Engineer: The target is a bacterial EthD domain-containing protein: MHRLTVLYPPPADEAHFREYYVGTHLPLAAKLPGLRQSQYSFDVASLGGQPRYFAVFHADFDSAEAMAAALGSEAGRAVAADVPNYATGGVEMIHYPLS

The starting design is a 63-residue minibinder: DFQKGLFDYLREQYQELLKDKNLKKKDVKQATKTLNFWKNQLPENKKEIKELEKLVKKLKKRL

Predicted structure:
Amino acid sequence: MHRLTVLYPPPADEAHFREYYVGTHLPLAAKLPGLRQSQYSFDVASLGGQPRYFAVFHADFDSAEAMAAALGSEAGRAVAADVPNYATGGVEMIHYPLS
Amino acid sequence: DFQKGLFDYLREQYQELLKDKNLKKKDVKQATKTLNFWKNQLPENKKEIKELEKLVKKLKKRL
Repeated sequence: MHRLTVLYPPPADEAHFREYYVGTHLPLAAKLPGLRQSQYSFDVASLGGQPRYFAVFHADFDSAEAMAAALGSEAGRAVAADVPNYATGGVEMIHYPLS
Repeated sequence: DFQKGLFDYLREQYQELLKDKNLKKKDVKQATKTLNFWKNQLPENKKEIKELEKLVKKLKKRL
């Protein structure tokens, strides 16, 4: 199992982020081939001080190769191209195996 | 490669915009915004970024 984690710093317009992400972006992400499960939250808290992130997203795939194939697909490219429509604070994307 | 694949996708989209007889200011603004966003997030793809910047210049000249 291999996980993609996407972290979103605070955007300029949080209300727009919430509405666009749920209404438009997540439906696009659901089309990723090989996606086993996904989760997100807007209620990101820090154990020390002000949180650096407004939102987090997790997507799980069978392998790093399955993740790479999903991201390289037309659906994956469309998902990535959609990010600037809501993520004015930027995006951080990391991936790792799950034990 | 995710970064290259993303920039290739954007290049194809901008090339289609250049063919659009009904090209509008809002489409060129969106293309510029999208390029600037990913240029800042993925600055190491310099060749792909330069190609897209040329396409945005062509789009702006159409207006």

Where do they meet?

Analyst: The site is largely nonpolar, spanning the target's helical residues between L71 and N85, loop residues A87, G90 and V91, and strand residue M93. Every residue numbered 71 or higher here is the target's, and the rest are the binder's. Binder helix 1 presents F2, L6 and Y9, while helix 2 presents Q30, F37, W38 and Q41. All these structures and the binding effects that follow are computed, not measured.

Engineer: What does T34K do in helix 2?

Analyst: It comes out far ahead in the prediction and becomes the incumbent. Threonine only grazes A81 and P84, whereas lysine hydrogen-bonds to the A81 backbone and lies against P84. Its length probably brings the amine within reach of a carbonyl while its carbon chain covers the proline. Q41 also gains contact with G90, although W38 loses its hold on A80.

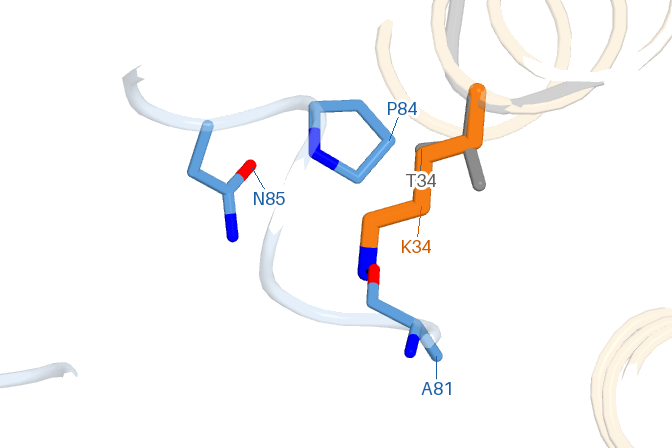
T34K is shown near target A81, P84 and N85, with the old side chain gray, the new one orange and target residues blue. The close-ups each come from a single predicted structure, whose polar contacts are dashed; the text follows the consensus of the predictions, so the two can differ.

Engineer: And E44D, in a binder loop?

Analyst: The ranking is about level, so the incumbent stays. Neither acidic residue engages the target steadily, and the loss of Q41's contact with G90 has no evident cost.

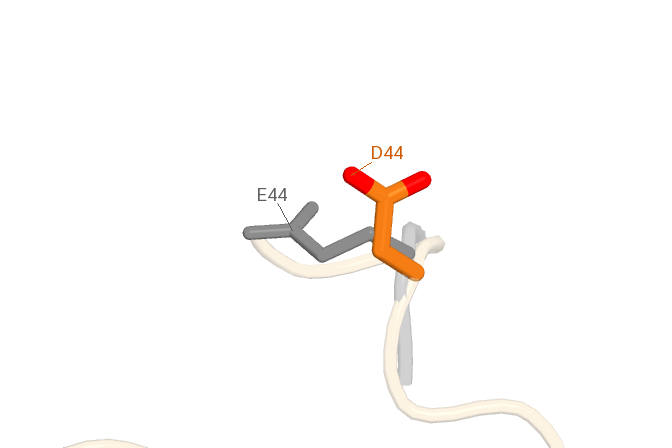
E44D is shown with no target residue close enough to draw.

Engineer: What about Q3P, near the start of helix 1?

Analyst: This mutant ranks better, and P3 joins K34 in the incumbent. Neither glutamine nor proline makes a lasting target contact, though W38 settles against A80 again. Proline is often tolerated in a helix's first turn and may stiffen it, but the contacts at this position don't explain the gain.

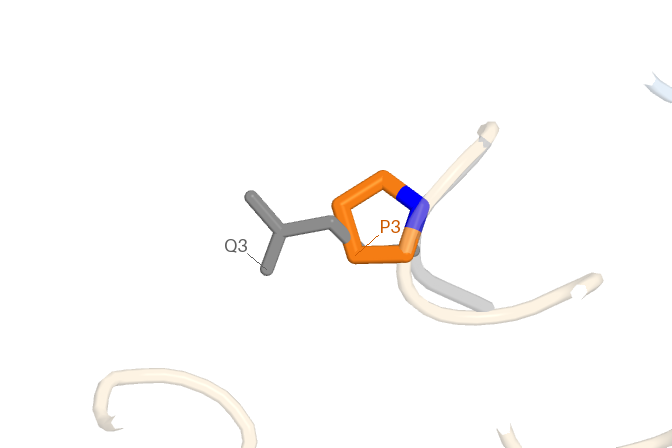
Q3P is shown without target residues, as none lies close enough.

Engineer: How does F37Y fare in helix 2?

Analyst: It falls far behind in the prediction. Phenylalanine nestles among V83, P84, A87, G90 and V91. Tyrosine adds a hydrogen bond to the A87 backbone but gives up G90 and V91, and W38 no longer rests against A80. Accommodating the hydroxyl probably shifts the ring out of a snug nonpolar fit.

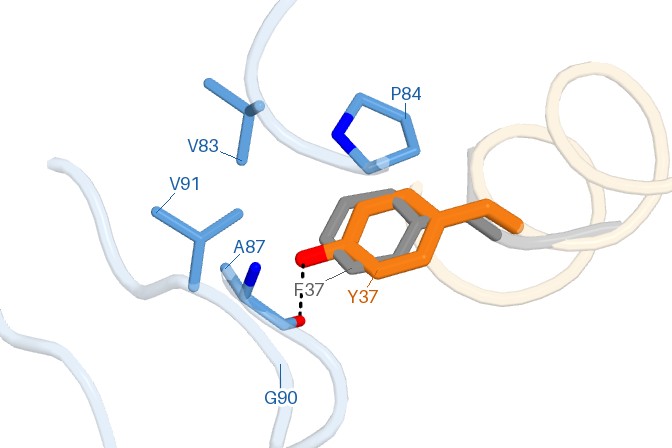
F37Y is shown with target V83, P84, A87, G90 and V91.

Engineer: And F37G at the same position?

Analyst: It ranks far worse, and the binder can't be placed reliably on the target. Glycine removes the whole ring that covers the patch from V83 to V91, and its flexibility may also weaken helix 2.

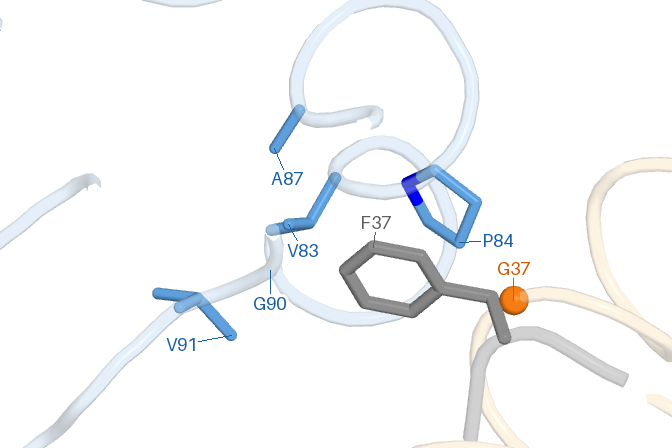
F37G is shown beside target V83, P84, A87, G90 and V91.

Engineer: What happens with K34M?

Analyst: The mutant ranks worse, so lysine stays. Methionine touches A81 but loses both the backbone hydrogen bond there and the contact with P84. Because the side chains have broadly similar reach, this suggests that lysine's amine contributes something length alone can't.

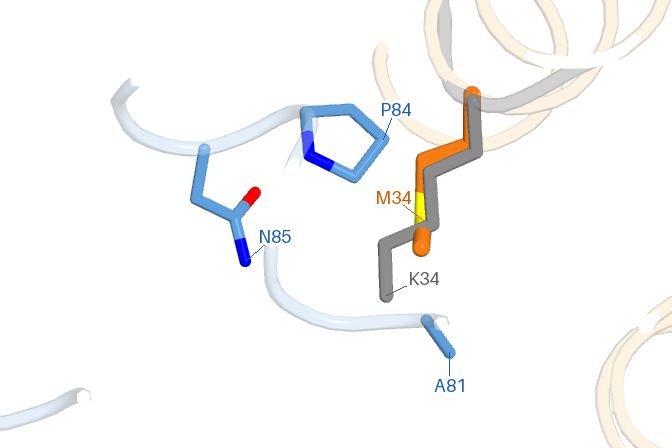
K34M is shown with target A81, P84 and N85.

Engineer: What about Y9D+K34I, with a substitution in each helix?

Analyst: The pair comes out far behind, with no dependable predicted arrangement. In the incumbent, Y9 lies across E74, R77, A78 and A81. Aspartate is much shorter and could put negative charge near E74, while isoleucine can't supply lysine's hydrogen bond to A81. Either or both could be responsible.

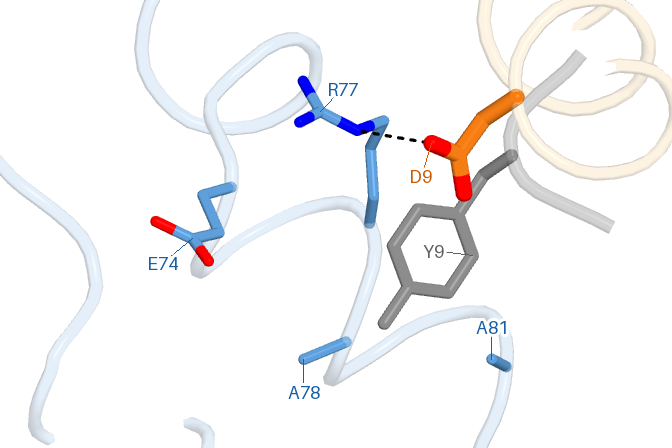
The Y9D substitution is shown with target E74, R77, A78 and A81.

Engineer: And Y9H+F37I?

Analyst: That ranks far worse than the incumbent, and its position on the target is uncertain. Histidine offers a smaller, more polar ring to the target helix under Y9, and isoleucine replaces the flat ring beside V83 and P84 with a branched chain. This mutant can't separate their effects.

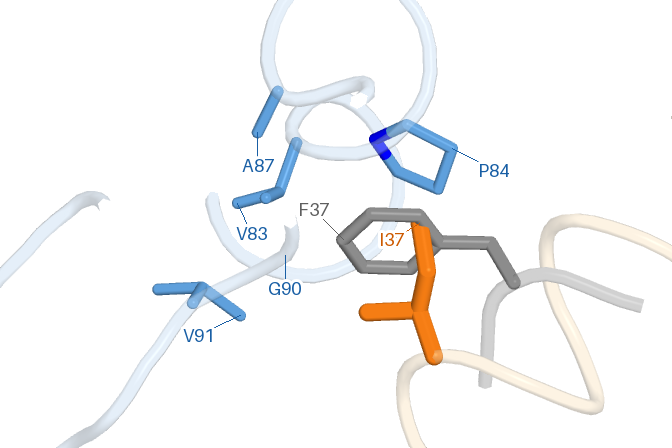
The F37I substitution is shown with target V83, P84, A87, G90 and V91.

Engineer: How does W38Y do in helix 2?

Analyst: The prediction puts it far behind. In the incumbent, tryptophan hydrogen-bonds to the A80 backbone and presses against A80, V83, P84, V91 and M93. Tyrosine keeps the bond and still meets A80 and P84, but loses the others. The breadth of tryptophan's fused rings therefore seems to matter, since keeping the hydrogen bond isn't enough.

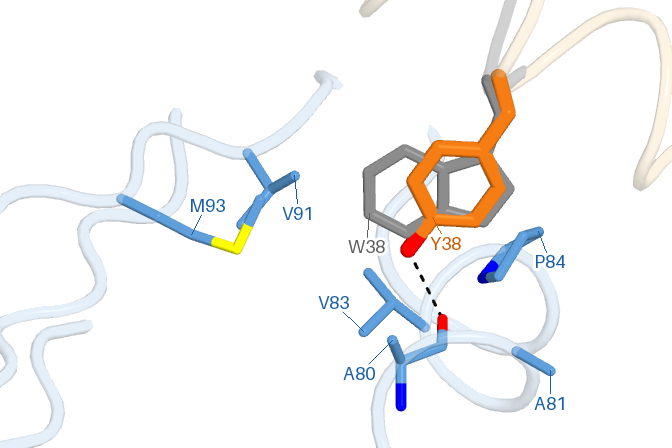
W38Y is shown with target A80, A81, V83, P84, V91 and M93.

Engineer: What does Y9Q+E12A do in helix 1?

Analyst: It ranks far worse. Glutamine touches R77 and hydrogen-bonds to the A78 backbone, but lacks tyrosine's spread from E74 to A81. Alanine drops E12's faint contact with R77. K34 also loses its bond to A81, and W38 its close fit against A80. Losing the aromatic face is a plausible cause, though E12A may contribute.

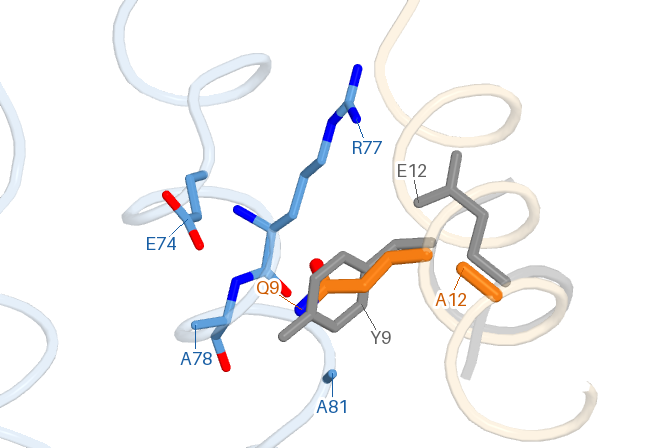
Y9Q+E12A is shown with target E74, R77, A78 and A81.

Engineer: And F2M+L6F, in the same helix?

Analyst: This pair lands far behind in the prediction. F2 rests on L71, A80 and M93, while methionine merely brushes M93. Phenylalanine at position 6 meets A80 and A81, as leucine does. Elsewhere, P3 reaches L71, K34 switches its hydrogen bond from A81 to N85, F37 loses V91 and W38 loses V83. The interface appears to shift, but neither substitution can be singled out.

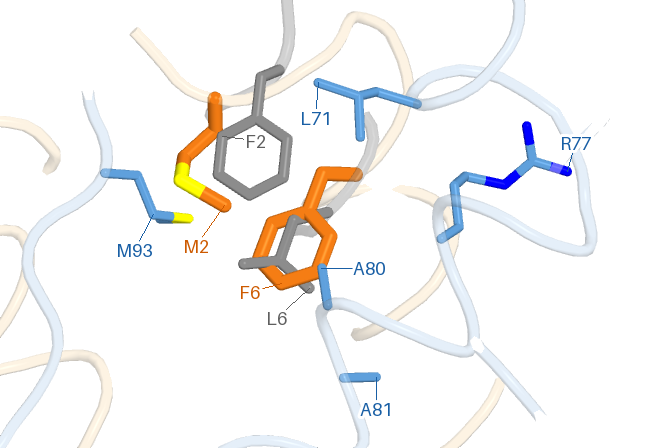
F2M+L6F is shown with target L71, R77, A80, A81 and M93.

Engineer: What about K34L+W38I in helix 2?

Analyst: It ranks far worse, and no trustworthy binding geometry emerges. Neither new side chain can donate the hydrogen bonds that K34 and W38 make to the A81 and A80 backbones. Isoleucine also has much less surface than tryptophan to offer V83, V91 and M93. Nonpolar character alone seems insufficient.

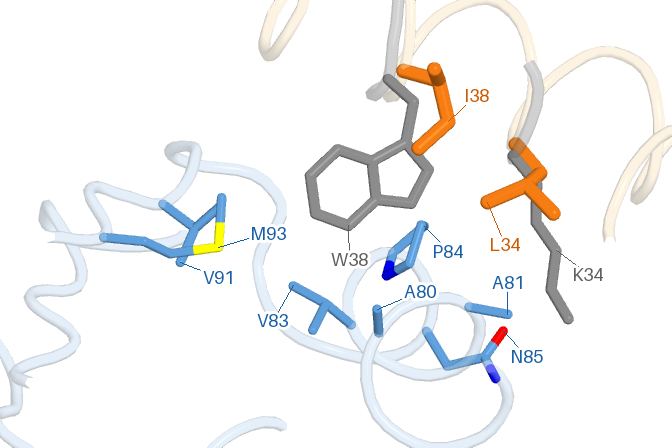
K34L+W38I is laid onto the earlier design's pose, with target A80, A81, V83, P84, N85, V91 and M93.

Engineer: How does E12V+K33I compare, across the two helices?

Analyst: It roughly ties with the incumbent and isn't carried forward. E12 only skims R77, and K33 skims P84 and N85, while neither replacement holds a steady contact. Q30's hydrogen bond to N85 disappears too, which suggests these peripheral interactions count for little.

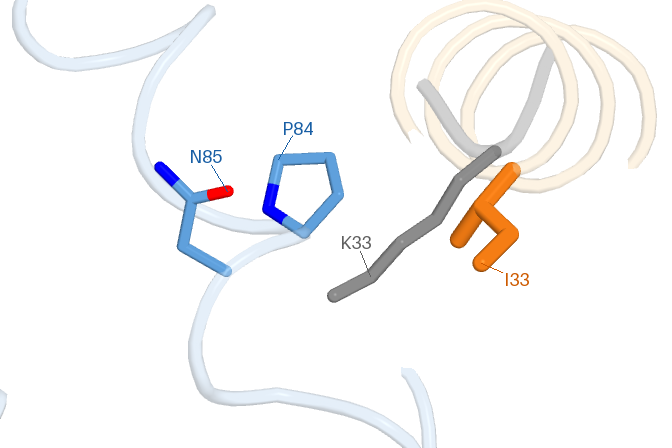
The K33I substitution is shown with target P84 and N85.

Engineer: And F37I alone?

Analyst: It comes out far behind, without a reliable predicted placement. So this substitution is damaging even with Y9 intact. Taken with tyrosine and glycine at position 37, it suggests that the patch around V83, G90 and V91 favors a flat ring with no polar tip.

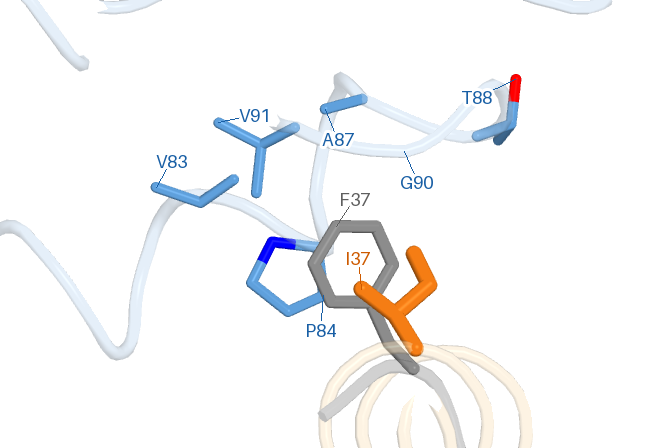
F37I is shown with target V83, P84, A87, T88, G90 and V91.

Engineer: What does E12W do in helix 1?

Analyst: The mutant ranks worse. Glutamate's glancing contact with R77 goes, and tryptophan finds no steady partner. K34's bond to A81 and W38's fit against A80 are also lost. The bulky ring may disturb the interface indirectly. Lost charge seems a weaker explanation, since valine is tolerated here alongside K33I.

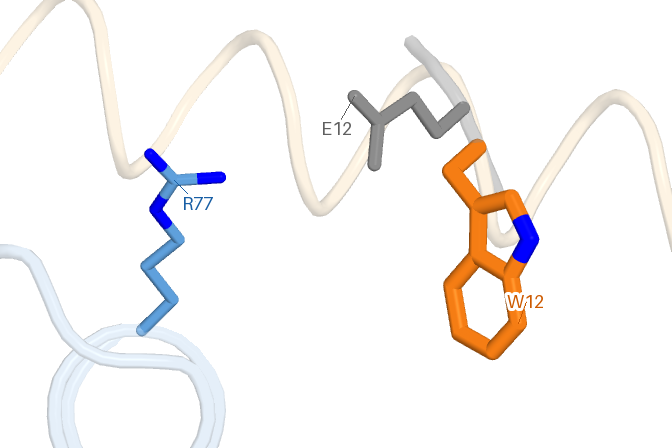
E12W is shown with target R77.

Engineer: And Q41S in helix 2?

Analyst: It trails far behind in the prediction. Glutamine leans on V91 and hydrogen-bonds to its backbone, whereas serine scarcely reaches G90 and V91. K34 loses its bond to A81, and W38 no longer sits against A80 or M93. Serine may be too small to support this end of the interface.

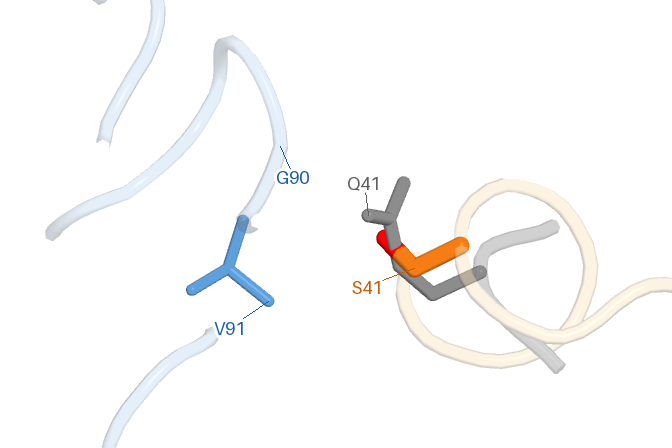
Q41S is shown with target G90 and V91.

Engineer: What about K33N+Q41I, in that same helix?

Analyst: It comes out ahead in the prediction, and both substitutions enter the incumbent. Asparagine gives up K33's light touch on P84 and N85. Isoleucine loses glutamine's hydrogen bond and only brushes G90, V91 and M93. A nonpolar side chain larger than serine may suit those neighbors, but the contacts don't explain the gain, and neither substitution can take the credit alone.

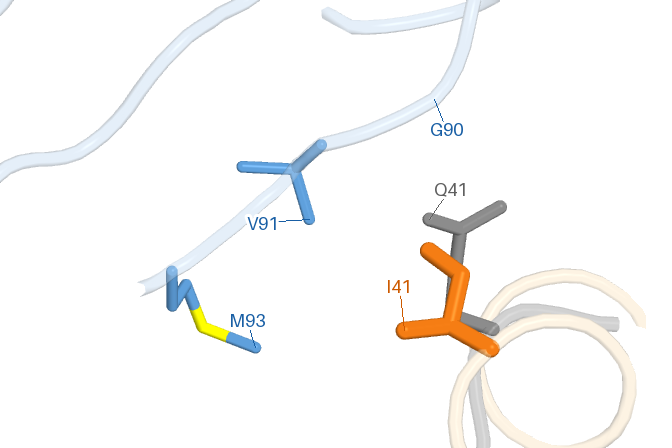
The Q41I substitution is shown with target G90, V91 and M93.

Engineer: How does F2M+Q30K fare, with a substitution in each helix?

Analyst: It ranks far worse. Methionine keeps F2's contacts with L71 and M93 but misses A80, and lysine loses Q30's hydrogen bond to N85. W38's bond to the A80 backbone goes as well. Since E12V+K33I loses the N85 bond without evident cost, F2M is the likelier cause, though it isn't isolated.

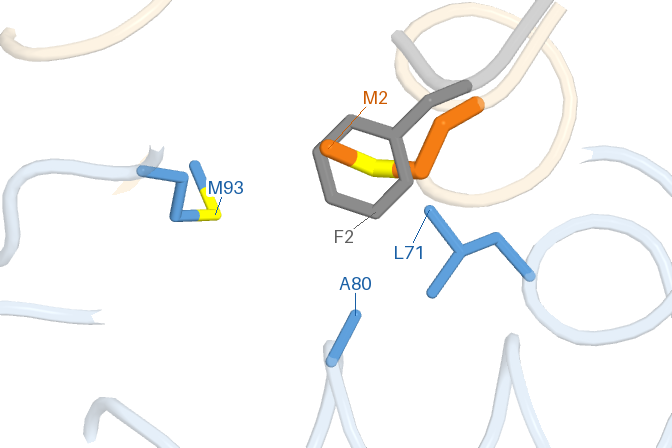
The F2M substitution is shown with target L71, A80 and M93.

Engineer: Which design is best overall?

Analyst: The incumbent carrying Q3P+K33N+T34K+Q41I ranks far better than the start and has a confidently predicted interface. Its sequence is: DFPKGLFDYLREQYQELLKDKNLKKKDVKQATNKLNFWKNILPENKKEIKELEKLVKKLKKRL

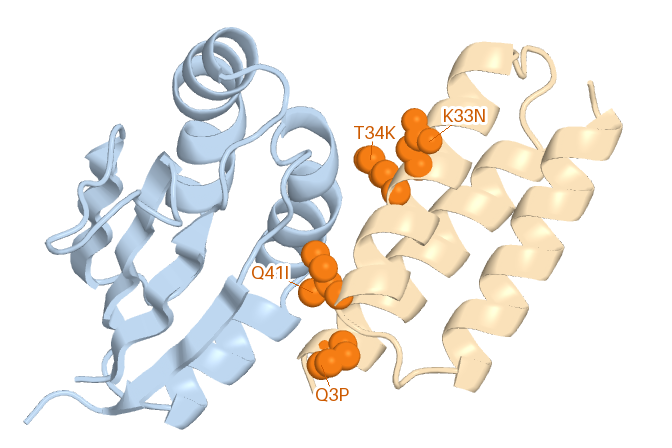
The final complex is shown with the target pale blue, the binder pale orange and side chains that differ from the start as orange spheres.

Engineer: What does this target want from a binder?

Analyst: The predictions favor broad aromatic coverage of its nonpolar surface, supported by hydrogen bonds to its backbone. On binder helix 2, that means phenylalanine at 37, tryptophan at 38 spanning A80 to M93, and lysine at 34 reaching the A81 backbone. On helix 1, they favor keeping aromatic F2 and Y9 and aliphatic L6, though that evidence comes only from paired substitutions. They also favor proline at 3, and isoleucine at 41 together with asparagine at 33, for reasons the contacts leave open.

They disfavor adding a hydroxyl or removing the ring at 37, shrinking the ring at 38, losing the amine at 34, and placing serine at 41 or tryptophan at 12. A new hydrogen bond is not expected to pay here when it costs a close aromatic fit.